Researcher: What surface does the binder cover on this DUF6673 family protein from Clostridium celatum?

The target sequence is MLKINGVELEFDLLDADTAEKYDECMKDMQGIKDKVANMSVGESIRYQCTAVFNVFNDIFGEGTDKKIFGDKVHLGKCLDAFEILVTEANRQAEDTSKKYSKYSPNRAARRGK

The starting minibinder is SEEAKKILEEAEEALDEAEEAYKEFKKNKKYGGLDNIYYRSYYILLILKMLFALLIVKIAKQQ

Structure prediction before any mutation:
């Protein structure tokens, strides 16, 4: 269970639909650096925040961005929420990897666990 | 503004390291599913952090 800005979200990467939506969202964001390269400050903020809004809505359902962010288009808050999501996704992926990688203890030790 | 430049430099270094790690992962792995999610997600996060740092620097230079 994720909790972002008081909103509880079910997020399980062992669920096929969730994993597919998450991976597709990340693929869609790979070009963001080039897209914002020539934008003004305000345009860049709005573009990046909209990308984060789409991630949450695509994974958790339409309207999720309004629950988490309200009417604000604030880059710092969007980045904070995105980091919470990615951190949990990576935690889940690591737990699964540890179950199948008993002969790779170095990977867990390098992550400071 | 010195602190903004330091934040940007640190973000750029972290992004370069993550990009190289992602490239090495793609060369050596044939789509492990969850491992791909791990490396791609981390790379995307660092791109956004770097873009945030760039905007901080751009705003500071306009001061």
């Amino acid at each position: 269970m994720l909790k972002i800005n008081g909103v509880e979200l079910e997020f399980d990467l062992l669920d096929a639909d969730t994993a597919e939506k998450y991976d597709e969202c990340m693929k869609d964001m790979q070009g963001i650096k080039d897209k914002v390269a020539n934008m003004s400050v305000g345009e860049s903020i709005r573009y990046q925040c909209t990308a984060v809004f789409n991630v949450f809505n695509d994974i958790f359902g339409e309207g999720t961005d309004k629950k988490i962010f309200g009417d604000k288009v604030h880059l710092g808050k969007c980045l904070d929420a995105f980091e919470i999501l990615v951190t949990e996704a990576n935690r889940q992926a690591e737990d699964t990897s540890k179950k199948y990688s008993k002969y790779s203890p170095n990977r867990a030790a390098r992550r400071g666990k | 503004s010195e602190e903004a430049k330091k934040i940007l430099e640190e973000a750029e270094e972290a992004l370069d390291e993550a990009e190289e790690a992602y490239k090495e992962f793609k060369k050596n792995k044939k789509y492990g599913g969850l491992d791909n999610i791990y490396y791609r997600s981390y790379y995307i996060l660092l791109i956004l952090k770097m873009l945030f740092a760039l905007l901080i620097v751009k705003i500071a230079k306009q001061q």

Modeller: A largely helical one, where the binder's second helix lies along the target's hydrophobic Met26, Met29, Ile32, Leu79 and Phe82, with polar residues around them. All structures and binding outcomes here are computed, and none is measured.

Researcher: Good or bad for binding: Ile37Tyr + Lys49Arg in the binder?

Modeller: Bad, by prediction. In the parent, our best design so far, Ile37 touches target Leu13 and Tyr22, while Lys49 forms a salt bridge with target Glu83. Arginine keeps the charge and tyrosine may crowd its site, but the mutant has no reliable placement to check.

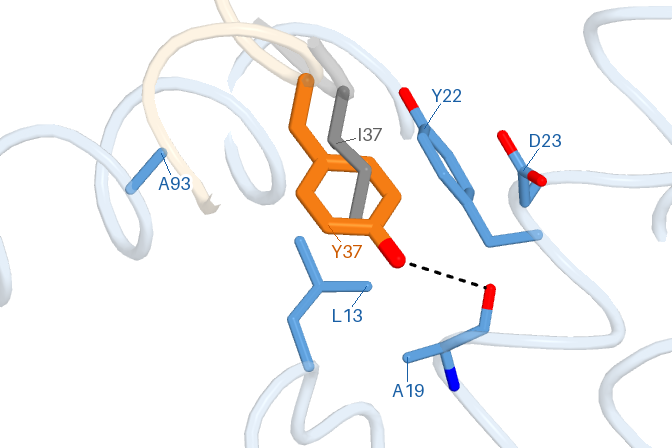
Ile37Tyr near target Leu13, Tyr22 and Asp23, with the old side chain gray, the new one orange and target residues blue. In every panel, a dashed line is a polar contact in that particular model; only those that persist from model to model count as bonds in the text.

Researcher: Would you keep or drop Lys49Glu + Leu55Phe?

Modeller: Drop it; predicted binding suffers. Glutamate would face target Glu83 with a like charge, and phenylalanine adds bulk where Leu55 meets target Val41 and Ser44. Either could hurt, and the mutant's pose is too uncertain to say which.

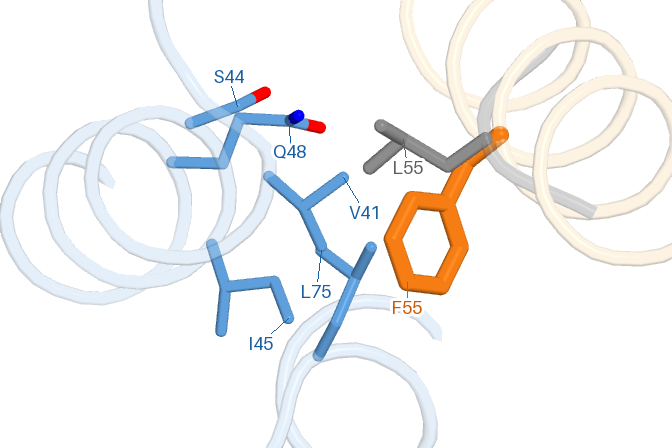
Leu55Phe beside target Val41, Ser44 and Leu75.

Researcher: Is Leu55Glu + Lys58Arg likely to make the binder stickier?

Modeller: Yes, it is predicted to be stickier, and becomes the parent. Glu55 gives up leucine's contact with target Val41, but hydrogen-bonds to Ser44 and reaches Leu75. Arg58, like lysine, bonds to the target's Met39 backbone and touches Val41. A polar partner plausibly suits the serine hydroxyl, though the swaps come together.

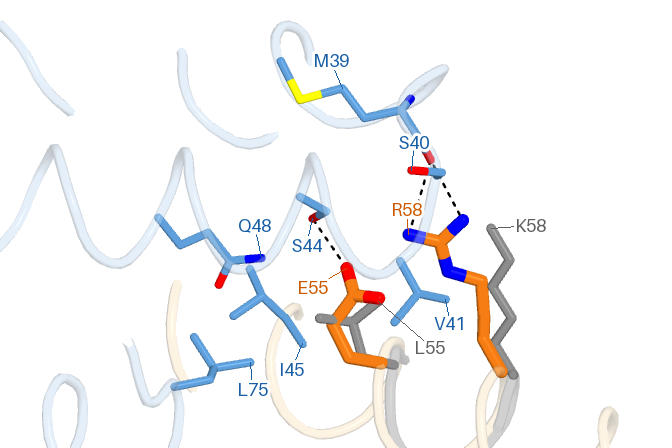
Leu55Glu and Lys58Arg near target Met39, Val41, Ser44 and Leu75.

Researcher: I'm worried Ile37Leu + Phe52Tyr might wreck binding. Should I be?

Modeller: No, it seems to leave predicted binding alone, and the parent stays. Leu37 keeps isoleucine's neighbours, target Leu13, Tyr22 and Asp23. Tyr52 lies against target Leu75, Gly76 and Leu79, as phenylalanine does. Both swaps largely preserve size and character.

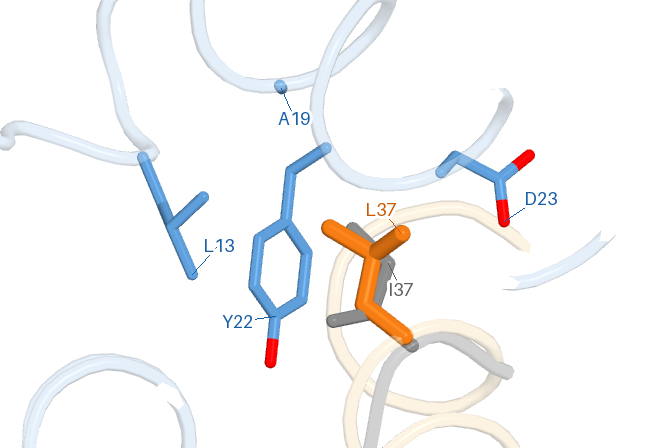
Ile37Leu among target Leu13, Tyr22 and Asp23.

Researcher: If the parent acquires Leu15Phe + Arg40Ser, which way would binding move?

Modeller: Downward, the prediction says. Arg40 has a salt bridge to target Asp23 and a hydrogen bond to Gln30, though it sits near the like-charged Lys27. Serine only grazes Met26 and Gln30. Phe15, in the binder's first helix, brushes target Lys33, where leucine has no steady contact. Either the lost bonds or the added bulk could be responsible.

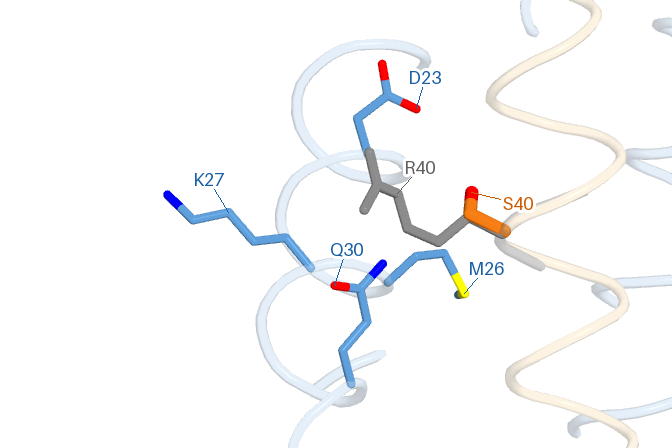
Arg40Ser facing target Asp23, Met26, Lys27 and Gln30.

Researcher: Is Leu48Met + Arg58Lys good or bad?

Modeller: Neither, as modelled, so it isn't carried forward. Flexible, nonpolar methionine occupies leucine's place against target Met29, Ile32 and Phe82. Lys58 still touches target Val41 but loses the Met39 backbone bond, at no evident net cost.

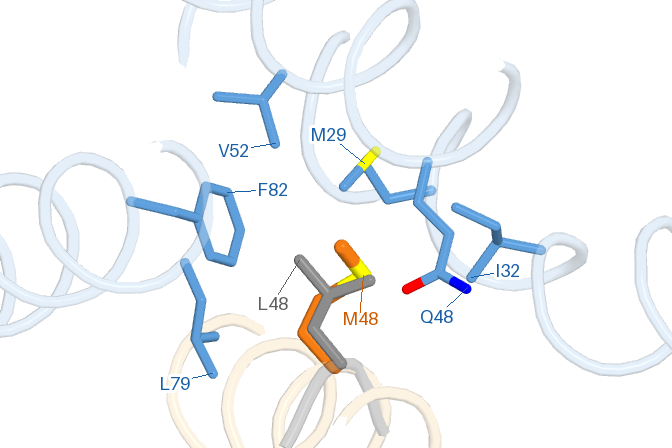
Leu48Met against target Met29, Ile32 and Phe82.

Researcher: Keep or drop Tyr38Phe + Leu48Arg?

Modeller: Drop it; binding is expected to weaken. Phe38 retains tyrosine's contact with target Asn90. Arg48 keeps leucine's neighbours and adds a hydrogen bond to the target's Gln48 backbone, but brings a charge among Met29, Ile32 and Phe82. Burying that charge probably costs more than the bond repays.

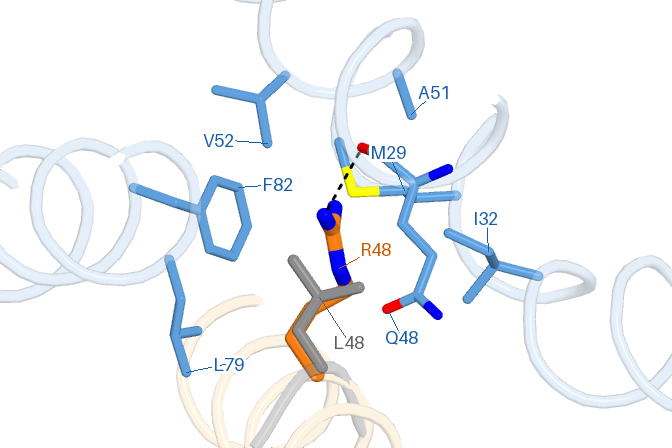
Leu48Arg amid target Met29, Ile32, Gln48 and Phe82.

Researcher: Would Ile37Lys + Leu45Asn make it stickier?

Modeller: No, far less sticky in the prediction, with no trustworthy pose. The parent's Ile37 meets target Leu13 and Tyr22, and its Leu45 covers target Phe82, Glu83 and Val86. Putting charged or polar groups against these mostly nonpolar patches likely removes important packing.

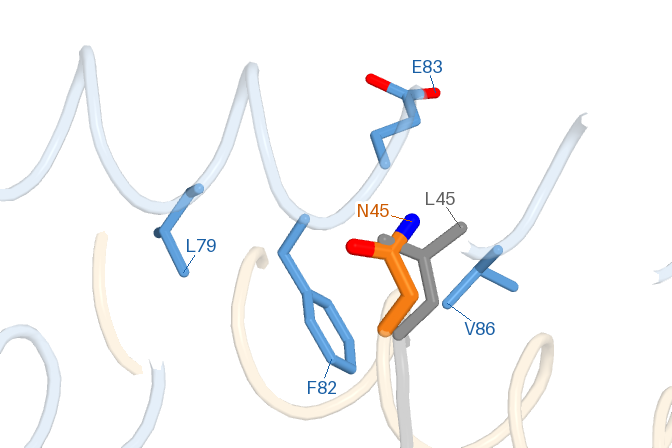
Leu45Asn beside target Phe82, Glu83 and Val86.

Researcher: Should I worry about Tyr43Ala + Arg58Asn?

Modeller: Yes, binding is predicted to worsen sharply, and the binder's position becomes uncertain. Asparagine may be too short to reach target Met39 and Val41 as arginine does. Tyr43 has no steady target contact in this parent, so contacts can't explain any cost of removing its ring.

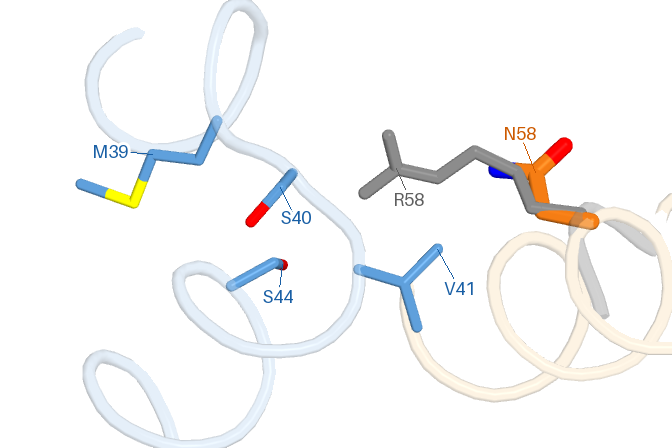
Arg58Asn near target Met39 and Val41.

Researcher: Where would Tyr38Lys + Ile44Val take binding?

Modeller: Upward, by prediction, making this the new parent. Lys38 keeps tyrosine's contact with target Asn90 and adds a salt bridge to Glu94. The smaller Val44 retains isoleucine's contacts with target Met26, Met29, Gln30 and Phe82. The charge pair is an appealing explanation, but neither swap is tested alone.

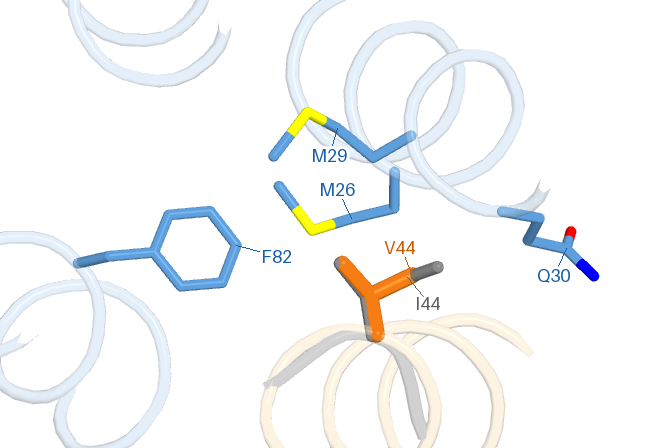
Ile44Val against target Met26, Met29, Gln30 and Phe82.

Researcher: Good or bad: Phe25Met + Phe52Tyr?

Modeller: Good, as computed, and both are carried forward. Position 25, in the first helix, has no steady target contact before or after. Tyr52 keeps target Leu75 and Leu79 and adds Gly76. Since the earlier mutant containing Phe52Tyr comes out level, that small addition doesn't clearly explain the gain.

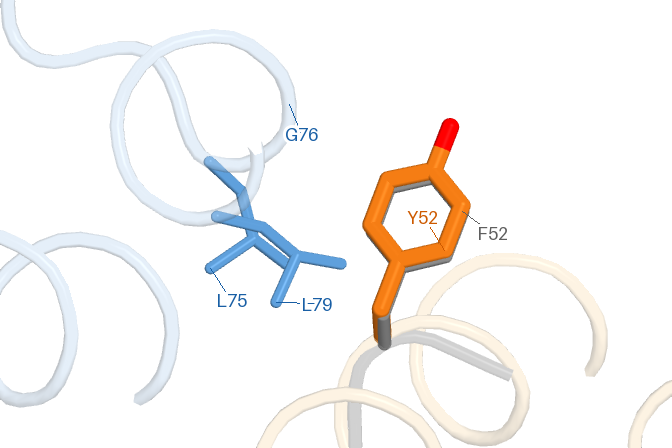
Phe52Tyr beside target Leu75, Gly76 and Leu79.

Researcher: Would you keep Leu15Phe + Leu34Pro?

Modeller: No, predicted binding falls. Phe15 again just skims target Lys33. Position 34 trades leucine's contact with target Thr96 for proline's with Ala93. Proline also restricts the backbone and might disturb the second helix, though Phe15 is equally suspect.

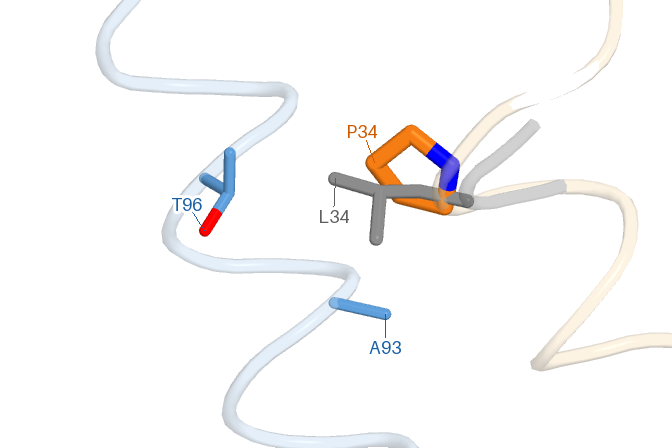
Leu34Pro near target Ala93 and Thr96.

Researcher: Is Tyr43Ser + Val44Met likely to be stickier?

Modeller: No, it is predicted to be much less sticky. In this parent Tyr43 rests against target Gln30. Serine loses that contact, and the binder's Arg40 and Ile47 lose Gln30 too. Met44 keeps valine's partners, but its length might unsettle the fit, as might the missing ring.

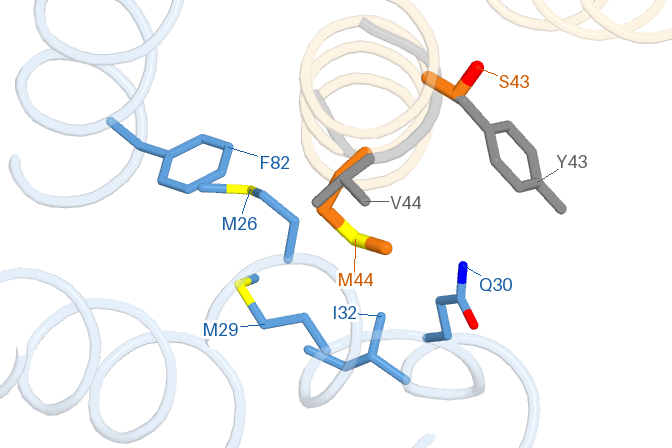
Tyr43Ser and Val44Met near target Met26, Met29, Gln30 and Phe82.

Researcher: Could Asn36Tyr + Leu45Phe wreck binding?

Modeller: It is predicted to weaken it. Tyr36 loses asparagine's faint touch on target Asp23. Phe45 adds target Leu79 to leucine's partners, but the salt bridge from binder Lys49 to target Glu83 disappears. The larger ring may gain its contact at a neighbour's expense.

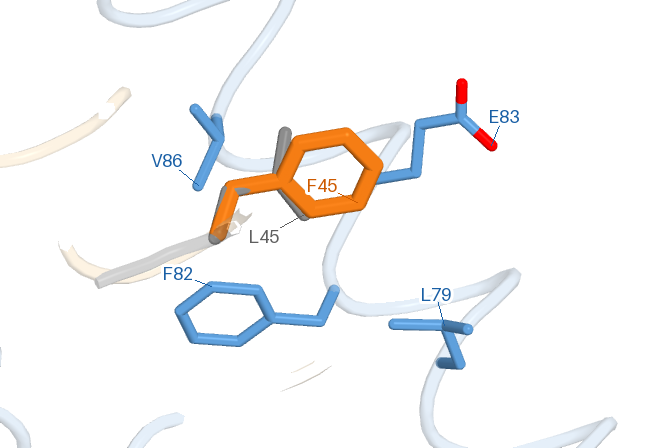
Leu45Phe among target Leu79, Phe82, Glu83 and Val86.

Researcher: Suppose the parent acquires Arg40Ser + Leu46Asn. Which way does binding go?

Modeller: Up, in the prediction, and this becomes the parent. Ser40 again gives up arginine's bonds to target Asp23 and Gln30, but also ends the like-charge encounter with Lys27. The binder's Tyr22 now hydrogen-bonds to target Gln30, although it does so in the earlier, weaker Arg40Ser mutant too. Neither residue at 46 steadily touches the target. Contacts leave the reversal unexplained; both the parent and the accompanying swap differ.

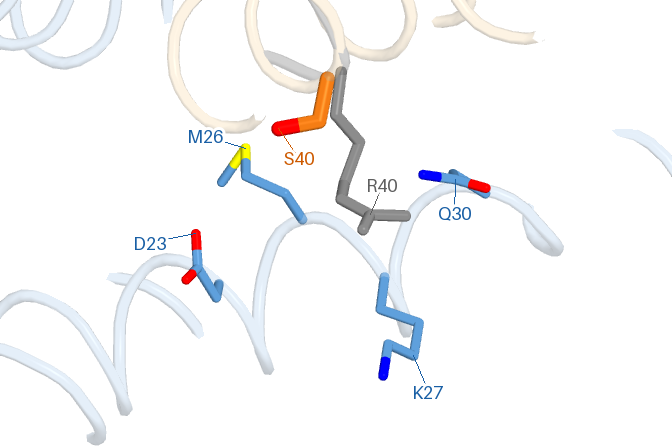
Arg40Ser opposite target Asp23, Met26, Lys27 and Gln30.

Researcher: Is Leu15Phe + Tyr43His good or bad?

Modeller: Very bad, as modelled. His43 keeps tyrosine's contact with target Gln30 and adds a hydrogen bond, while Phe15 grazes target Lys33 as leucine now does. Binder Lys38 loses target Ala93, but that hardly explains so large a drop. Every mutant replacing Tyr43 or adding Phe15 fares worse, though always with another swap.

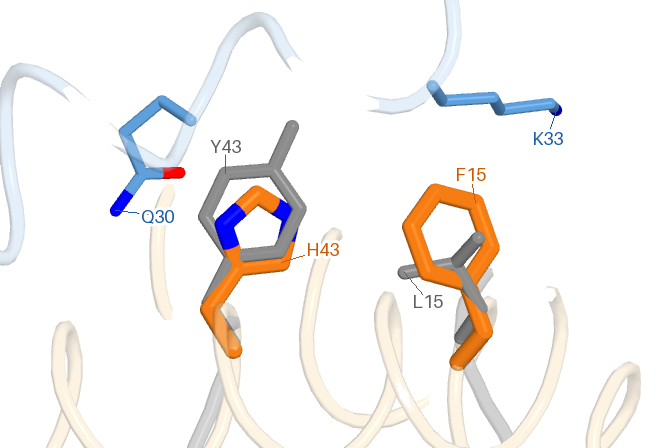
Tyr43His and Leu15Phe near target Gln30 and Lys33.

Researcher: Which design is best overall?

Modeller: The one carrying Phe25Met + Tyr38Lys + Arg40Ser + Ile44Val + Leu46Asn + Phe52Tyr + Leu55Glu + Lys58Arg. It is predicted to bind far better than the start, with a confidently modelled interface.

Its sequence is SEEAKKILEEAEEALDEAEEAYKEMKKNKKYGGLDNIKYSSYYVLNILKMLYALEIVRIAKQQ

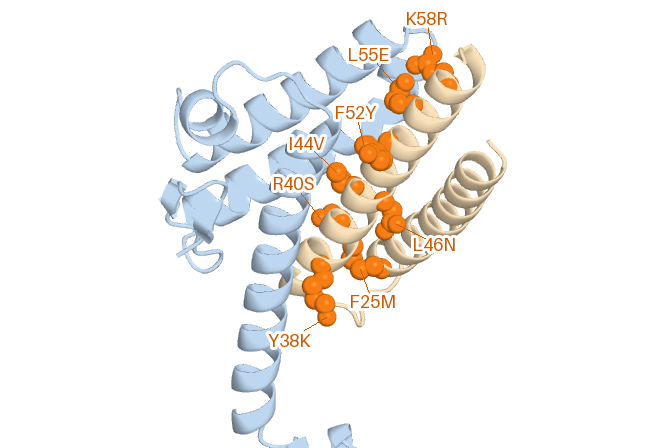
The final complex, with the target pale blue, the binder pale orange and side chains that differ from the start as orange spheres.

Researcher: So what does this target want from a binder?

Modeller: The predictions favor moderately sized nonpolar side chains along the second helix: Ile37 against target Leu13 and Tyr22, and Val44, Leu45 and Leu48 around target Phe82. They also favor an aromatic ring at 52, over target Leu75 and Leu79, and keeping Tyr43 beside target Gln30.

Around that core, they favor matched polar partners: binder Lys38 for target Glu94, Lys49 for Glu83, Glu55 for Ser44, and a long basic residue at 58 near Met39 and Val41. The salt bridge from position 40 appears dispensable.

They disfavor charge at 37 or 48, asparagine or phenylalanine at 45, acid at 49, proline at 34 and phenylalanine at 15. All these swaps come in pairs, so each preference remains an inference.